A methionine on a helix lies at the heart of this site, where several side chains of the starting nanobody converge on it. The target is a Kazal-like domain-containing protein from Stomoxys calcitrans, possibly just one domain of it. Every structure and outcome here reflects how a prediction model sees the interface, and none is a laboratory measurement.

Target sequence: MTNLYKPFLLVIFAASVLSASYSSYPSEYDPCLAQRRCSFEEFIVRAVDNNKQCLLFRNDCLFLNEVCARRANNQPALEKVEPEACRCTDICPAIHKPVCGEHGGVYTTFPNSCTMNSMACRQNKSLTKVNRAKCQRKCPDSCPGVYSPVCAEYNGAYSTFSNMCTLNMMSCELDKTFMLAHEGACTETANDNFVSIQ

Starting nanobody: QVQLQESGGGLVQPGGSLRLSCTASESNVEILLVGWYRQISGKERELVARILPPMGLIDYSDSVKGRFTITRDNTKNTVYLQMNSLKRGDTAVYYCNAHVLIDGWYRRIWGQGTQVTVSS

Here is the predicted structure of the unmutated complex.
Amino acid sequence: MTNLYKPFLLVIFAASVLSASYSSYPSEYDPCLAQRRCSFEEFIVRAVDNNKQCLLFRNDCLFLNEVCARRANNQPALEKVEPEACRCTDICPAIHKPVCGEHGGVYTTFPNSCTMNSMACRQNKSLTKVNRAKCQRKCPDSCPGVYSPVCAEYNGAYSTFSNMCTLNMMSCELDKTFMLAHEGACTETANDNFVSIQ
Amino acid sequence: QVQLQESGGGLVQPGGSLRLSCTASESNVEILLVGWYRQISGKERELVARILPPMGLIDYSDSVKGRFTITRDNTKNTVYLQMNSLKRGDTAVYYCNAHVLIDGWYRRIWGQGTQVTVSS
């Protein structure tokens, strides 16, 4: 049932039958009839799907676009949640249906949407699904030498990278998802929290 | 200008060993990632082994795991690839590759390559 026709169509139908007098309300505006270009401003929206995976959206506009895309593809609905109800899942199916996620101009290929959303949740950062062609670019060839450190984690090991660019370049180059633990140099600092990854 | 110099390639029989060396032309170069790649004739260049010093992470391709060992000597600014139990399929040009800090930028640089031939 389309939400946009009801008042007009029902009124026309009812008017053709003098015997049916009933209250028709205007159809509620269907936000999925218009395609939107969303701003880059970040006002994170959190939602869960029927698999209870927590999804992070950059803003309400991107959340609405995902709601509409799911409706068009007969996918499970999303329900907004407060930050406290957003639980990150580590269990994803071994389905190979690659997706491209974007954050801060960085594009990363994930094996599937579940894996991408799990990473976004654990990093407390939104990842926006974008056209797969954007992830088929080669890895960046260079990064500025600016010291703006970030602390990254991989398989329980922590290490400081000189900046976010070098972290993303190495993540791309090694085809590994390094998790941003926090901005700034690692306070776990090498000695006590390092786990050798072989 | 920083350059990578490979050495140690050559002809070896199956089951033999070679050690490749890669030395940066300048000392005190900050290295973000360094490793060995190879190009088998008619194929694209592929990873062999690499070291990510910030993480202490060492990667090997599955085809060389257990036979090849990558090591780094910071005092000589040199990276080694010890290749044991060589097979005919290991015949390739081996390239050193590094991401290094040069003139305020982390950039990828390649060596010129060294030929390894495994033949009886």

Numbering is sequential along each chain, with no antibody scheme. Residues numbered up to 120 are the binder's, and all higher numbers named here are the target's.

The methionine is Met170, contacted by the binder's Leu32 and Leu33 in CDR1, Leu52 in CDR2 and His99 in CDR3. Its helix also presents Thr166, Met169, Glu173 and Leu174. On one side, CDR2 reaches the strands bearing Tyr154, Ser159 and Phe161. On the other, CDR3 runs along Cys143, Pro144 and Gly145.

Round 1 tries Met55Phe/Gly104Asp. Met55 in CDR2 lies against Ala152, Glu153, Tyr154, Ser159, Phe161 and Phe178, while Gly104 in CDR3 makes a backbone hydrogen bond with Gly145. The pair is a predicted gain and becomes the running best. Phe55 keeps the methionine's contacts and adds Ala157 and Tyr158, Asp104 retains the backbone bond, and Pro54 now touches Phe161. A flat ring plausibly fills this aromatic-lined pocket more fully, though neither replacement is tested alone.

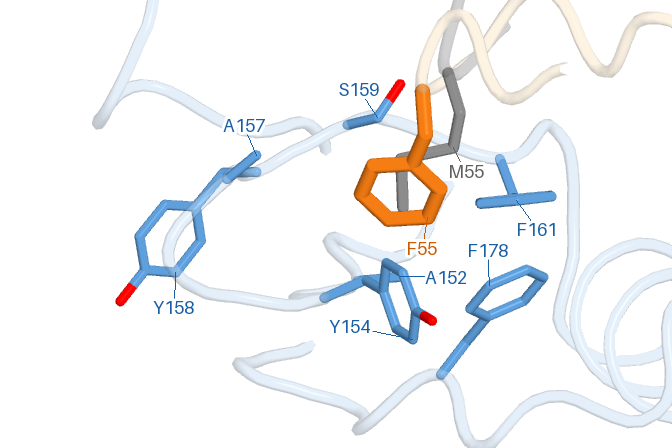
Met55Phe among Tyr154, Tyr158, Phe161 and Phe178, with the old side chain gray, the new one orange and target residues blue. Each close-up shows one of several predicted models, with close polar atoms joined by dashes; the text counts only contacts that most of the models share.

Round 2 makes Ile31Leu/Trp105Met. Ile31 in CDR1 only grazes Ile197, and Trp105 in CDR3 rests on Cys143 and Pro144. The variant scores below the running best. Met105 reaches the same partners, but Leu31 has no stable contact, and the running best's Glu30–Ser162 hydrogen bond and Leu32–Phe161 contact disappear. Either the loss of a ring against proline or a shift in CDR1 could be responsible.

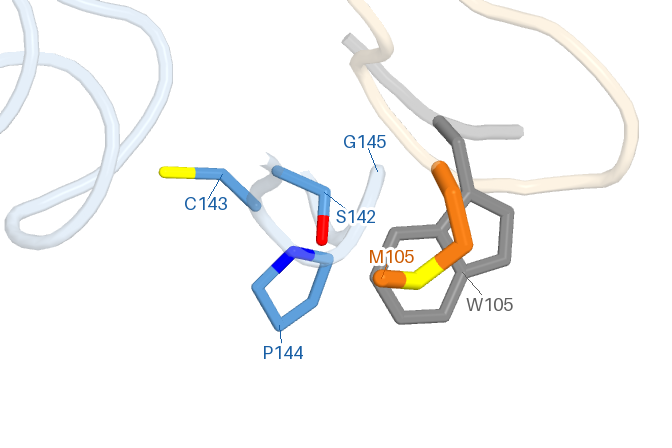
Trp105Met beside Ser142, Cys143, Pro144 and Gly145.

Round 3 tests Leu101Phe, at a CDR3 position that just brushes Gly145. The result is a predicted loss. Phe101 sits against Gly145, Trp105 picks up Ser142, and Arg108 gains a backbone bond with Asp141, while Glu30 loses its bond to Ser162. With so much added, the contacts do not readily explain the decline.

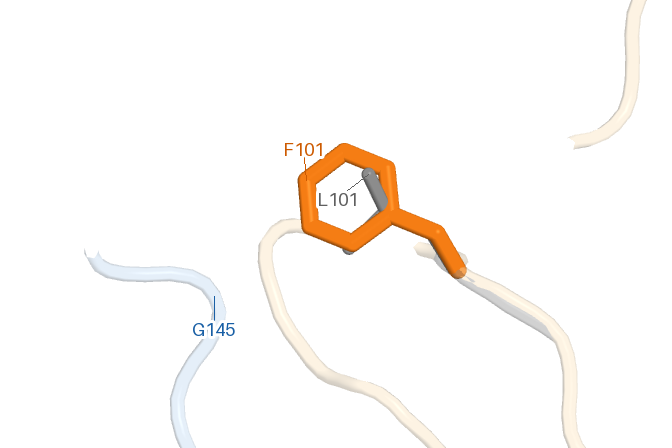
Leu101Phe next to Gly145.

Round 4 combines Phe55Arg/Arg108Glu. Phe55 occupies the strand pocket, and Arg108 in CDR3 forms salt bridges with Asp141 and Glu173. This design is expected to be a far weaker binder, and the model cannot place it with confidence. Putting a charge in a largely nonpolar pocket could do this, as could facing two acidic residues with another acid.

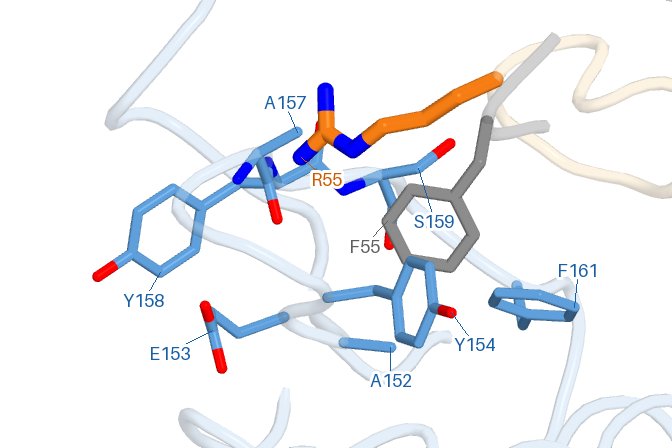
Phe55Arg near Tyr154, Tyr158 and Phe161, with the variant laid onto the earlier design's pose.

Round 5 brings Phe55Ala/His99Arg, changing the pocket ring and a histidine that lies on Met169 and Met170. It scores below the running best. Ala55 touches only Phe178. Arg99 gives up Met170 but gains a salt bridge with Glu173 and a hydrogen bond to the Asp141 backbone. The new polar bonds apparently fail to repay the lost packing.

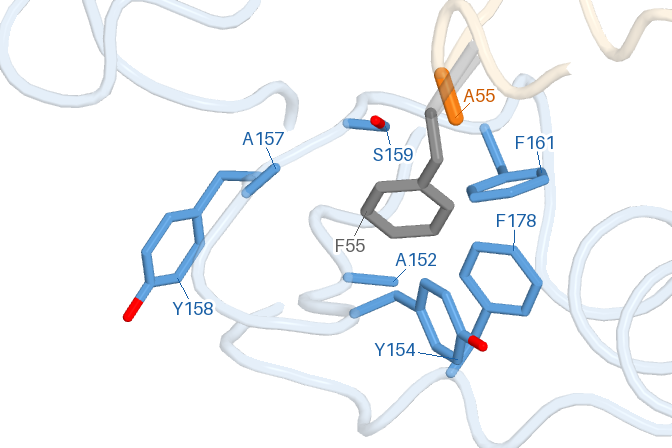
Phe55Ala with Tyr154, Ser159, Phe161 and Phe178.

Round 6 turns to CDR1 with Leu32Tyr/Leu33Gly. Leu32 contacts Phe161, Thr166 and Met170, and Leu33 covers Met170 and Leu174. A large predicted loss follows, with no reliable binding geometry. Tyrosine may crowd the helix, and glycine both removes a hydrophobic side chain and loosens the loop. Their separate costs are unknown.

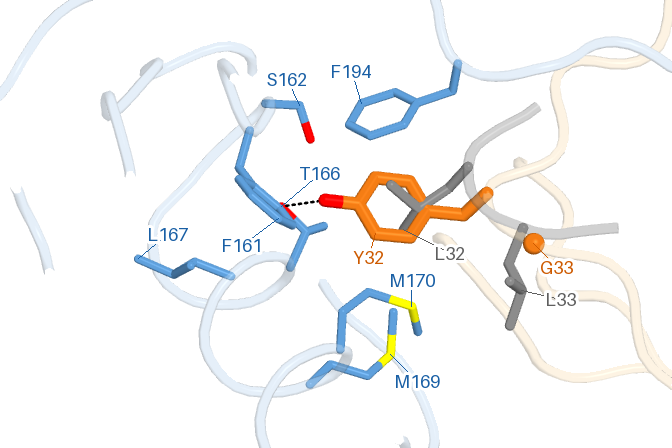
Leu32Tyr/Leu33Gly near Phe161, Thr166, Met169 and Met170.

Round 7 tries Phe55Met/Tyr106Thr, returning the pocket residue to its original identity. Tyr106 in CDR3 lies against Cys143, Gly145, Ser162 and Thr166, hydrogen-bonds to Ser162, and pairs its backbone with that of Cys143. The variant scores far below the running best and has no dependable pose. Since the starting design docks with Met55, suspicion falls mainly on threonine, which is probably too short to span the tyrosine's partners.

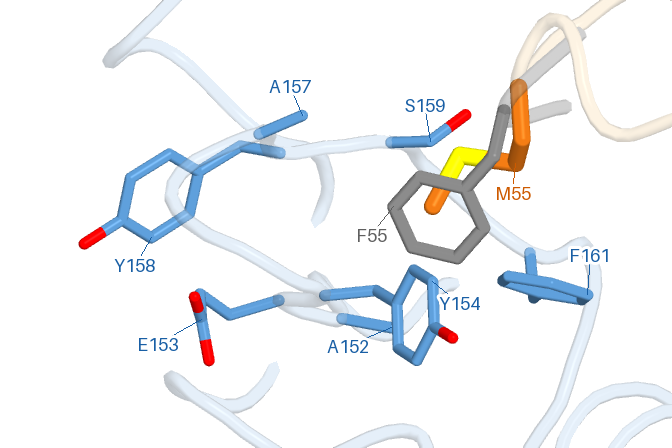
Phe55Met near Tyr154, Tyr158 and Phe161, with the variant superimposed on the earlier design's pose.

In round 8, Phe55Arg/Tyr106Trp replaces the ring in the strand pocket and the ring between Cys143 and Ser162. The predicted loss is large, and the placement is again uncertain. Arg55 is shared with round 4, which suggests that the pocket resists a charge, but this pair cannot show what tryptophan does alone.

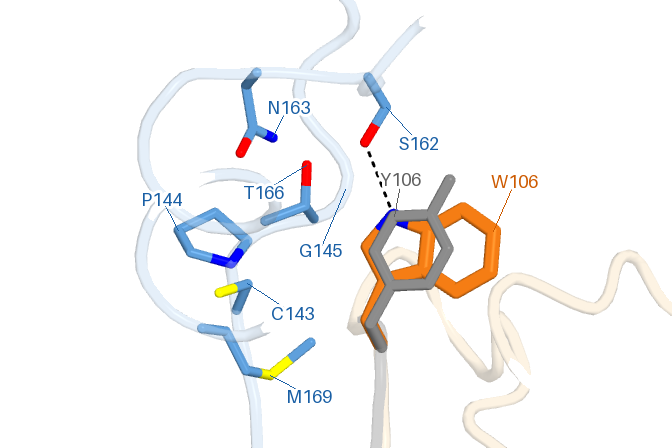
Tyr106Trp among Cys143, Gly145, Ser162 and Thr166.

Round 9 makes Phe55Pro/Tyr106Phe, altering the pocket's occupant and removing the hydroxyl from the tyrosine that bonds to Ser162. The design is expected to be a much weaker binder, with no trustworthy complex. A third consecutive proline after Pro53 and Pro54 may distort CDR2, and phenylalanine has no side-chain group to offer the serine.

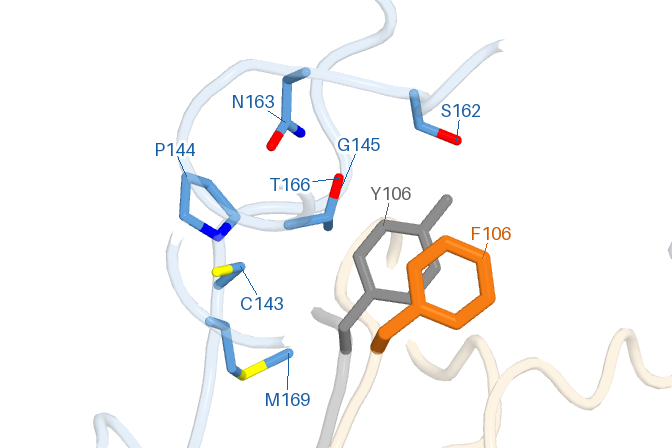
Tyr106Phe near Cys143, Ser162 and Thr166, with the variant laid onto the earlier design's pose.

Round 10 tests Phe55Ile/Tyr106Ala, at the same residues facing Phe178 and Ser162 respectively. It scores far below the running best, and the model settles on no clear arrangement. Branched isoleucine may fit the pocket poorly, while alanine would leave most of the tyrosine's space empty.

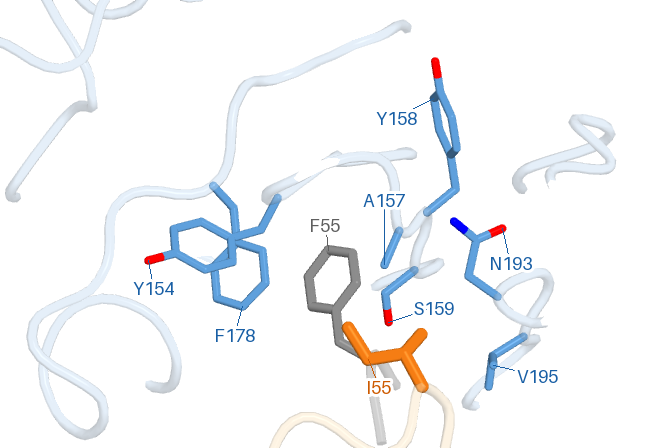
Phe55Ile with Tyr154, Tyr158, Ser159 and Phe178.

Round 11 pairs Asp59Arg/Tyr106Phe. In the running best, Asp59 in CDR2 only skims Leu174 and Lys176, while Tyr106 holds its bond to Ser162. This is another large predicted loss without a credible pose. Phe55 is intact, so it is evidently not enough by itself. The missing hydroxyl, repulsion between Arg59 and Lys176, or both may be to blame.

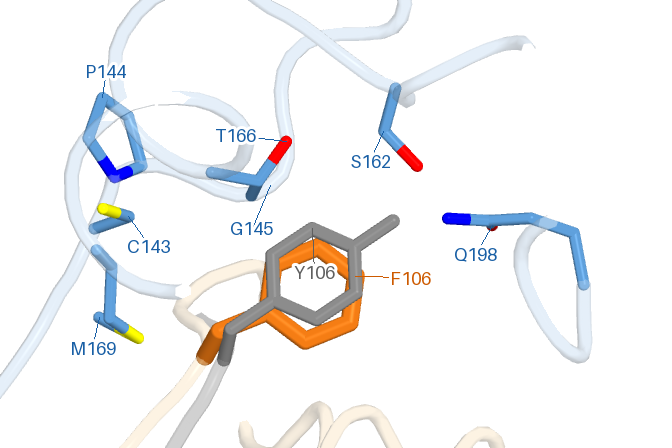
Tyr106Phe beside Cys143, Gly145, Ser162 and Thr166.

Round 12 tries Pro53Phe, at a CDR2 position in marginal contact with Ile197. The variant scores above the running best and takes its place. Phe53 has no lasting contact with the target. However, the backbone bond to Ser159 passes from Pro54 to Phe55, and Asp59 forms a salt bridge with Lys176. The benefit is probably indirect, with the removal of proline letting the loop settle differently.

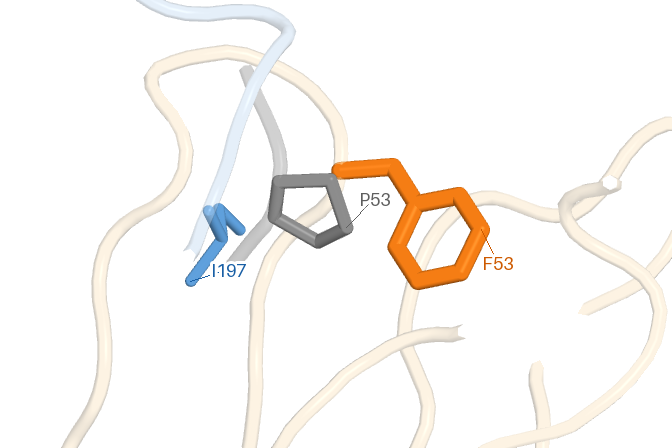
Pro53Phe near Ile197.

Round 13 makes Ile58Val/Arg108Glu. Ile58 in CDR2 has no regular target partner, and Arg108 pairs with Glu173. The prediction is essentially unchanged, so the running best stays. Val58 likewise makes no stable contact, Glu108 finds a salt bridge with Arg137, and the Asp59–Lys176 bridge is lost. Position 108 seems able to switch partners, which points further toward Arg55 as the problem in round 4.

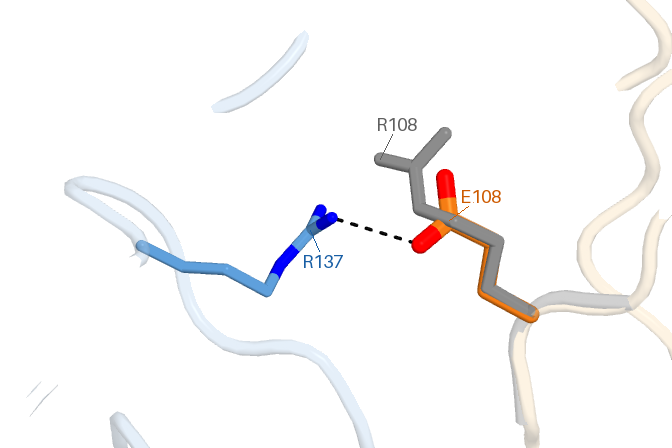
Arg108Glu with Arg137, the old binder laid onto the new pose.

Round 14 tests Tyr106Leu alone. Here the tyrosine lies along Cys143, Pro144, Gly145 and Thr166 and bonds to Ser162. The variant is expected to be a far weaker binder. Leu106 keeps the backbone bond and touches Cys143, Thr166 and Met169, but loses Pro144, Gly145 and Ser162. Contacts made by Glu30, Leu32 and Asp59 also lapse. Hydrophobic bulk seems insufficient here without a ring or a polar group for the serine.

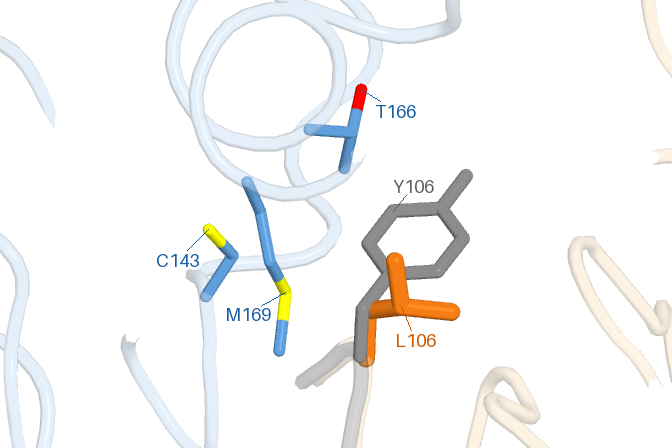
Tyr106Leu with Cys143, Thr166 and Met169, the old binder laid onto the new pose.

Round 15 combines Arg50Tyr/Pro54Arg in CDR2. Arg50 hydrogen-bonds to the Glu173 backbone and leans on Leu174, and Pro54 rests against Phe161. The outcome is a predicted loss. Tyr50 keeps only Leu174, while Arg54 trades Phe161 for a backbone bond to Ser159. Tyr37 and His99 pick up Glu173, but Leu32 also leaves Phe161. Uncovering that ring or losing the arginine's bond to the helix may outweigh the additions.

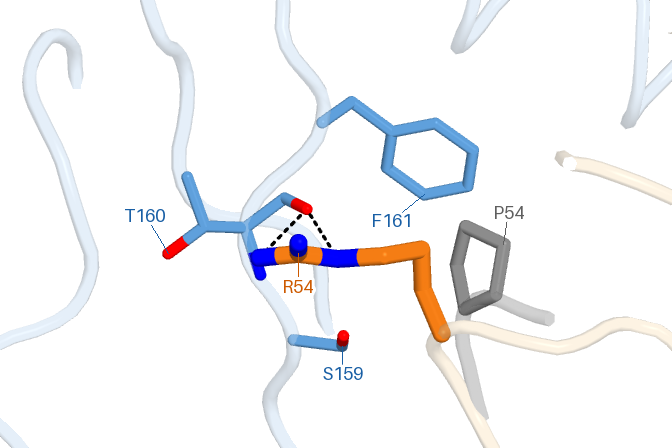
Pro54Arg beside Ser159, Thr160 and Phe161.

Round 16 brings Asn28Ile/Phe53Gln, in CDR1 and CDR2, where neither old residue has a persistent target contact. The pair is a predicted gain and is carried forward as the running best. Neither new side chain engages the target either. His99 regains Glu173, while the Glu30–Ser162 and Leu32–Phe161 contacts drop out. These changes do not explain the gain, but position 53 evidently does not need a ring.

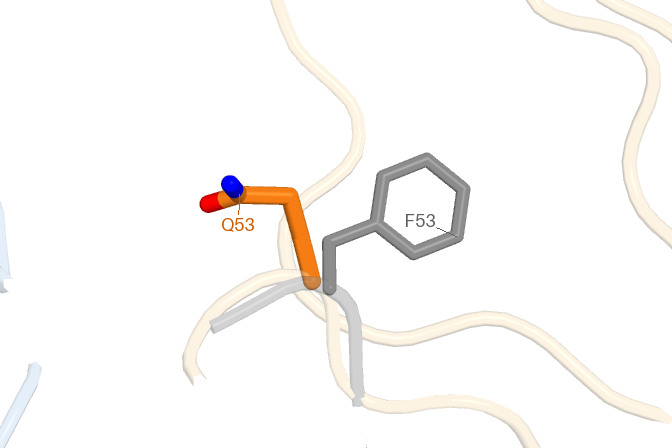
Phe53Gln, with no target residue close enough to be drawn.

Round 17 tries Phe55Thr/Tyr106Leu. Phe55 fills its pocket and bonds through its backbone to Ser159, and Tyr106 still links Cys143 with Ser162. The design scores far below the running best and cannot be docked convincingly. Leu106 was already costly alone, and a small polar threonine probably leaves the pocket underfilled as well.

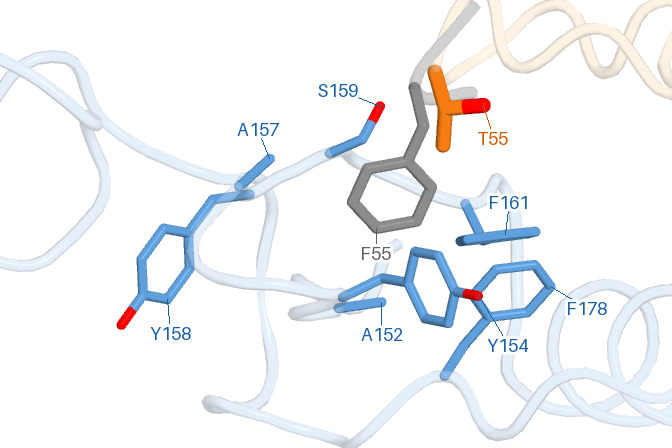
Phe55Thr near Tyr154, Phe161 and Phe178, with the variant superimposed on the earlier design's pose.

Round 18 tests Tyr106Trp alone, replacing the ring that touches Cys143, Gly145, Ser162 and Thr166. It scores about level with the running best, which is retained. Trp106 preserves the backbone bond to Cys143, the packing against Cys143 and Thr166, and a hydrogen bond to Ser162, though it loses Gly145. Leu32 recovers Phe161. Tryptophan likely substitutes because it too is an aromatic hydrogen-bond donor, making Arg55 the probable cause in round 8.

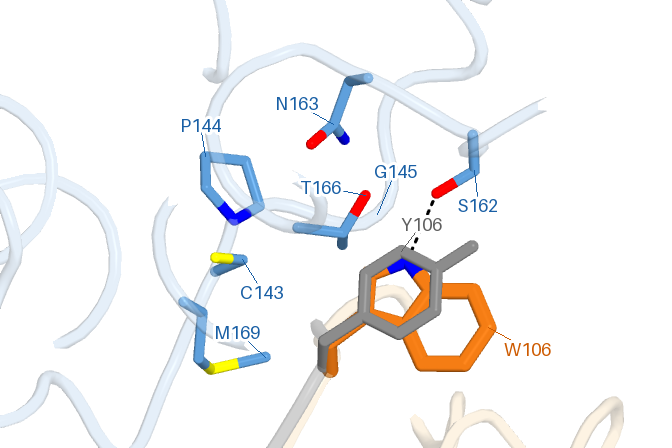
Tyr106Trp among Cys143, Ser162 and Thr166, the old binder laid onto the new pose.

The best design overall comes from round 16 and differs from the start by Asn28Ile/Pro53Gln/Met55Phe/Gly104Asp. It is expected to be a much stronger binder than the starting nanobody, and its interface is modelled with confidence.

Final nanobody: QVQLQESGGGLVQPGGSLRLSCTASESIVEILLVGWYRQISGKERELVARILQPFGLIDYSDSVKGRFTITRDNTKNTVYLQMNSLKRGDTAVYYCNAHVLIDDWYRRIWGQGTQVTVSS

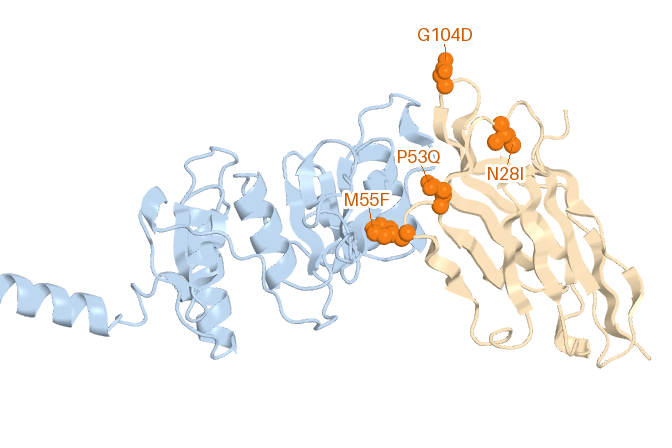
The whole final complex, with the target pale blue, the binder pale orange and the side chains that differ from the start as orange spheres.

Against this target, the predictions favor two aromatic anchors flanking a hydrophobic center. Binder position 55 does best with phenylalanine in the pocket lined by Tyr154, Phe161 and Phe178. Position 106 wants a ring that can hydrogen-bond to Ser162, either tyrosine or tryptophan. Between them, the favored designs keep Leu32, Leu33, Leu52 and His99 over Met170 and its helix, with Trp105 on Pro144 and the CDR3 backbone bonded to Cys143 and Gly145.

At the rim, they retain Arg50 at the Glu173 backbone and Asp59 near Lys176, while position 108 appears to tolerate either charge. Position 53 does better without proline, despite making no steady contact. The predictions argue most clearly against leucine at 106. On the evidence of paired replacements, they also disfavor small side chains or phenylalanine there, small, branched or charged residues at 55, and disturbing the CDR1 leucines.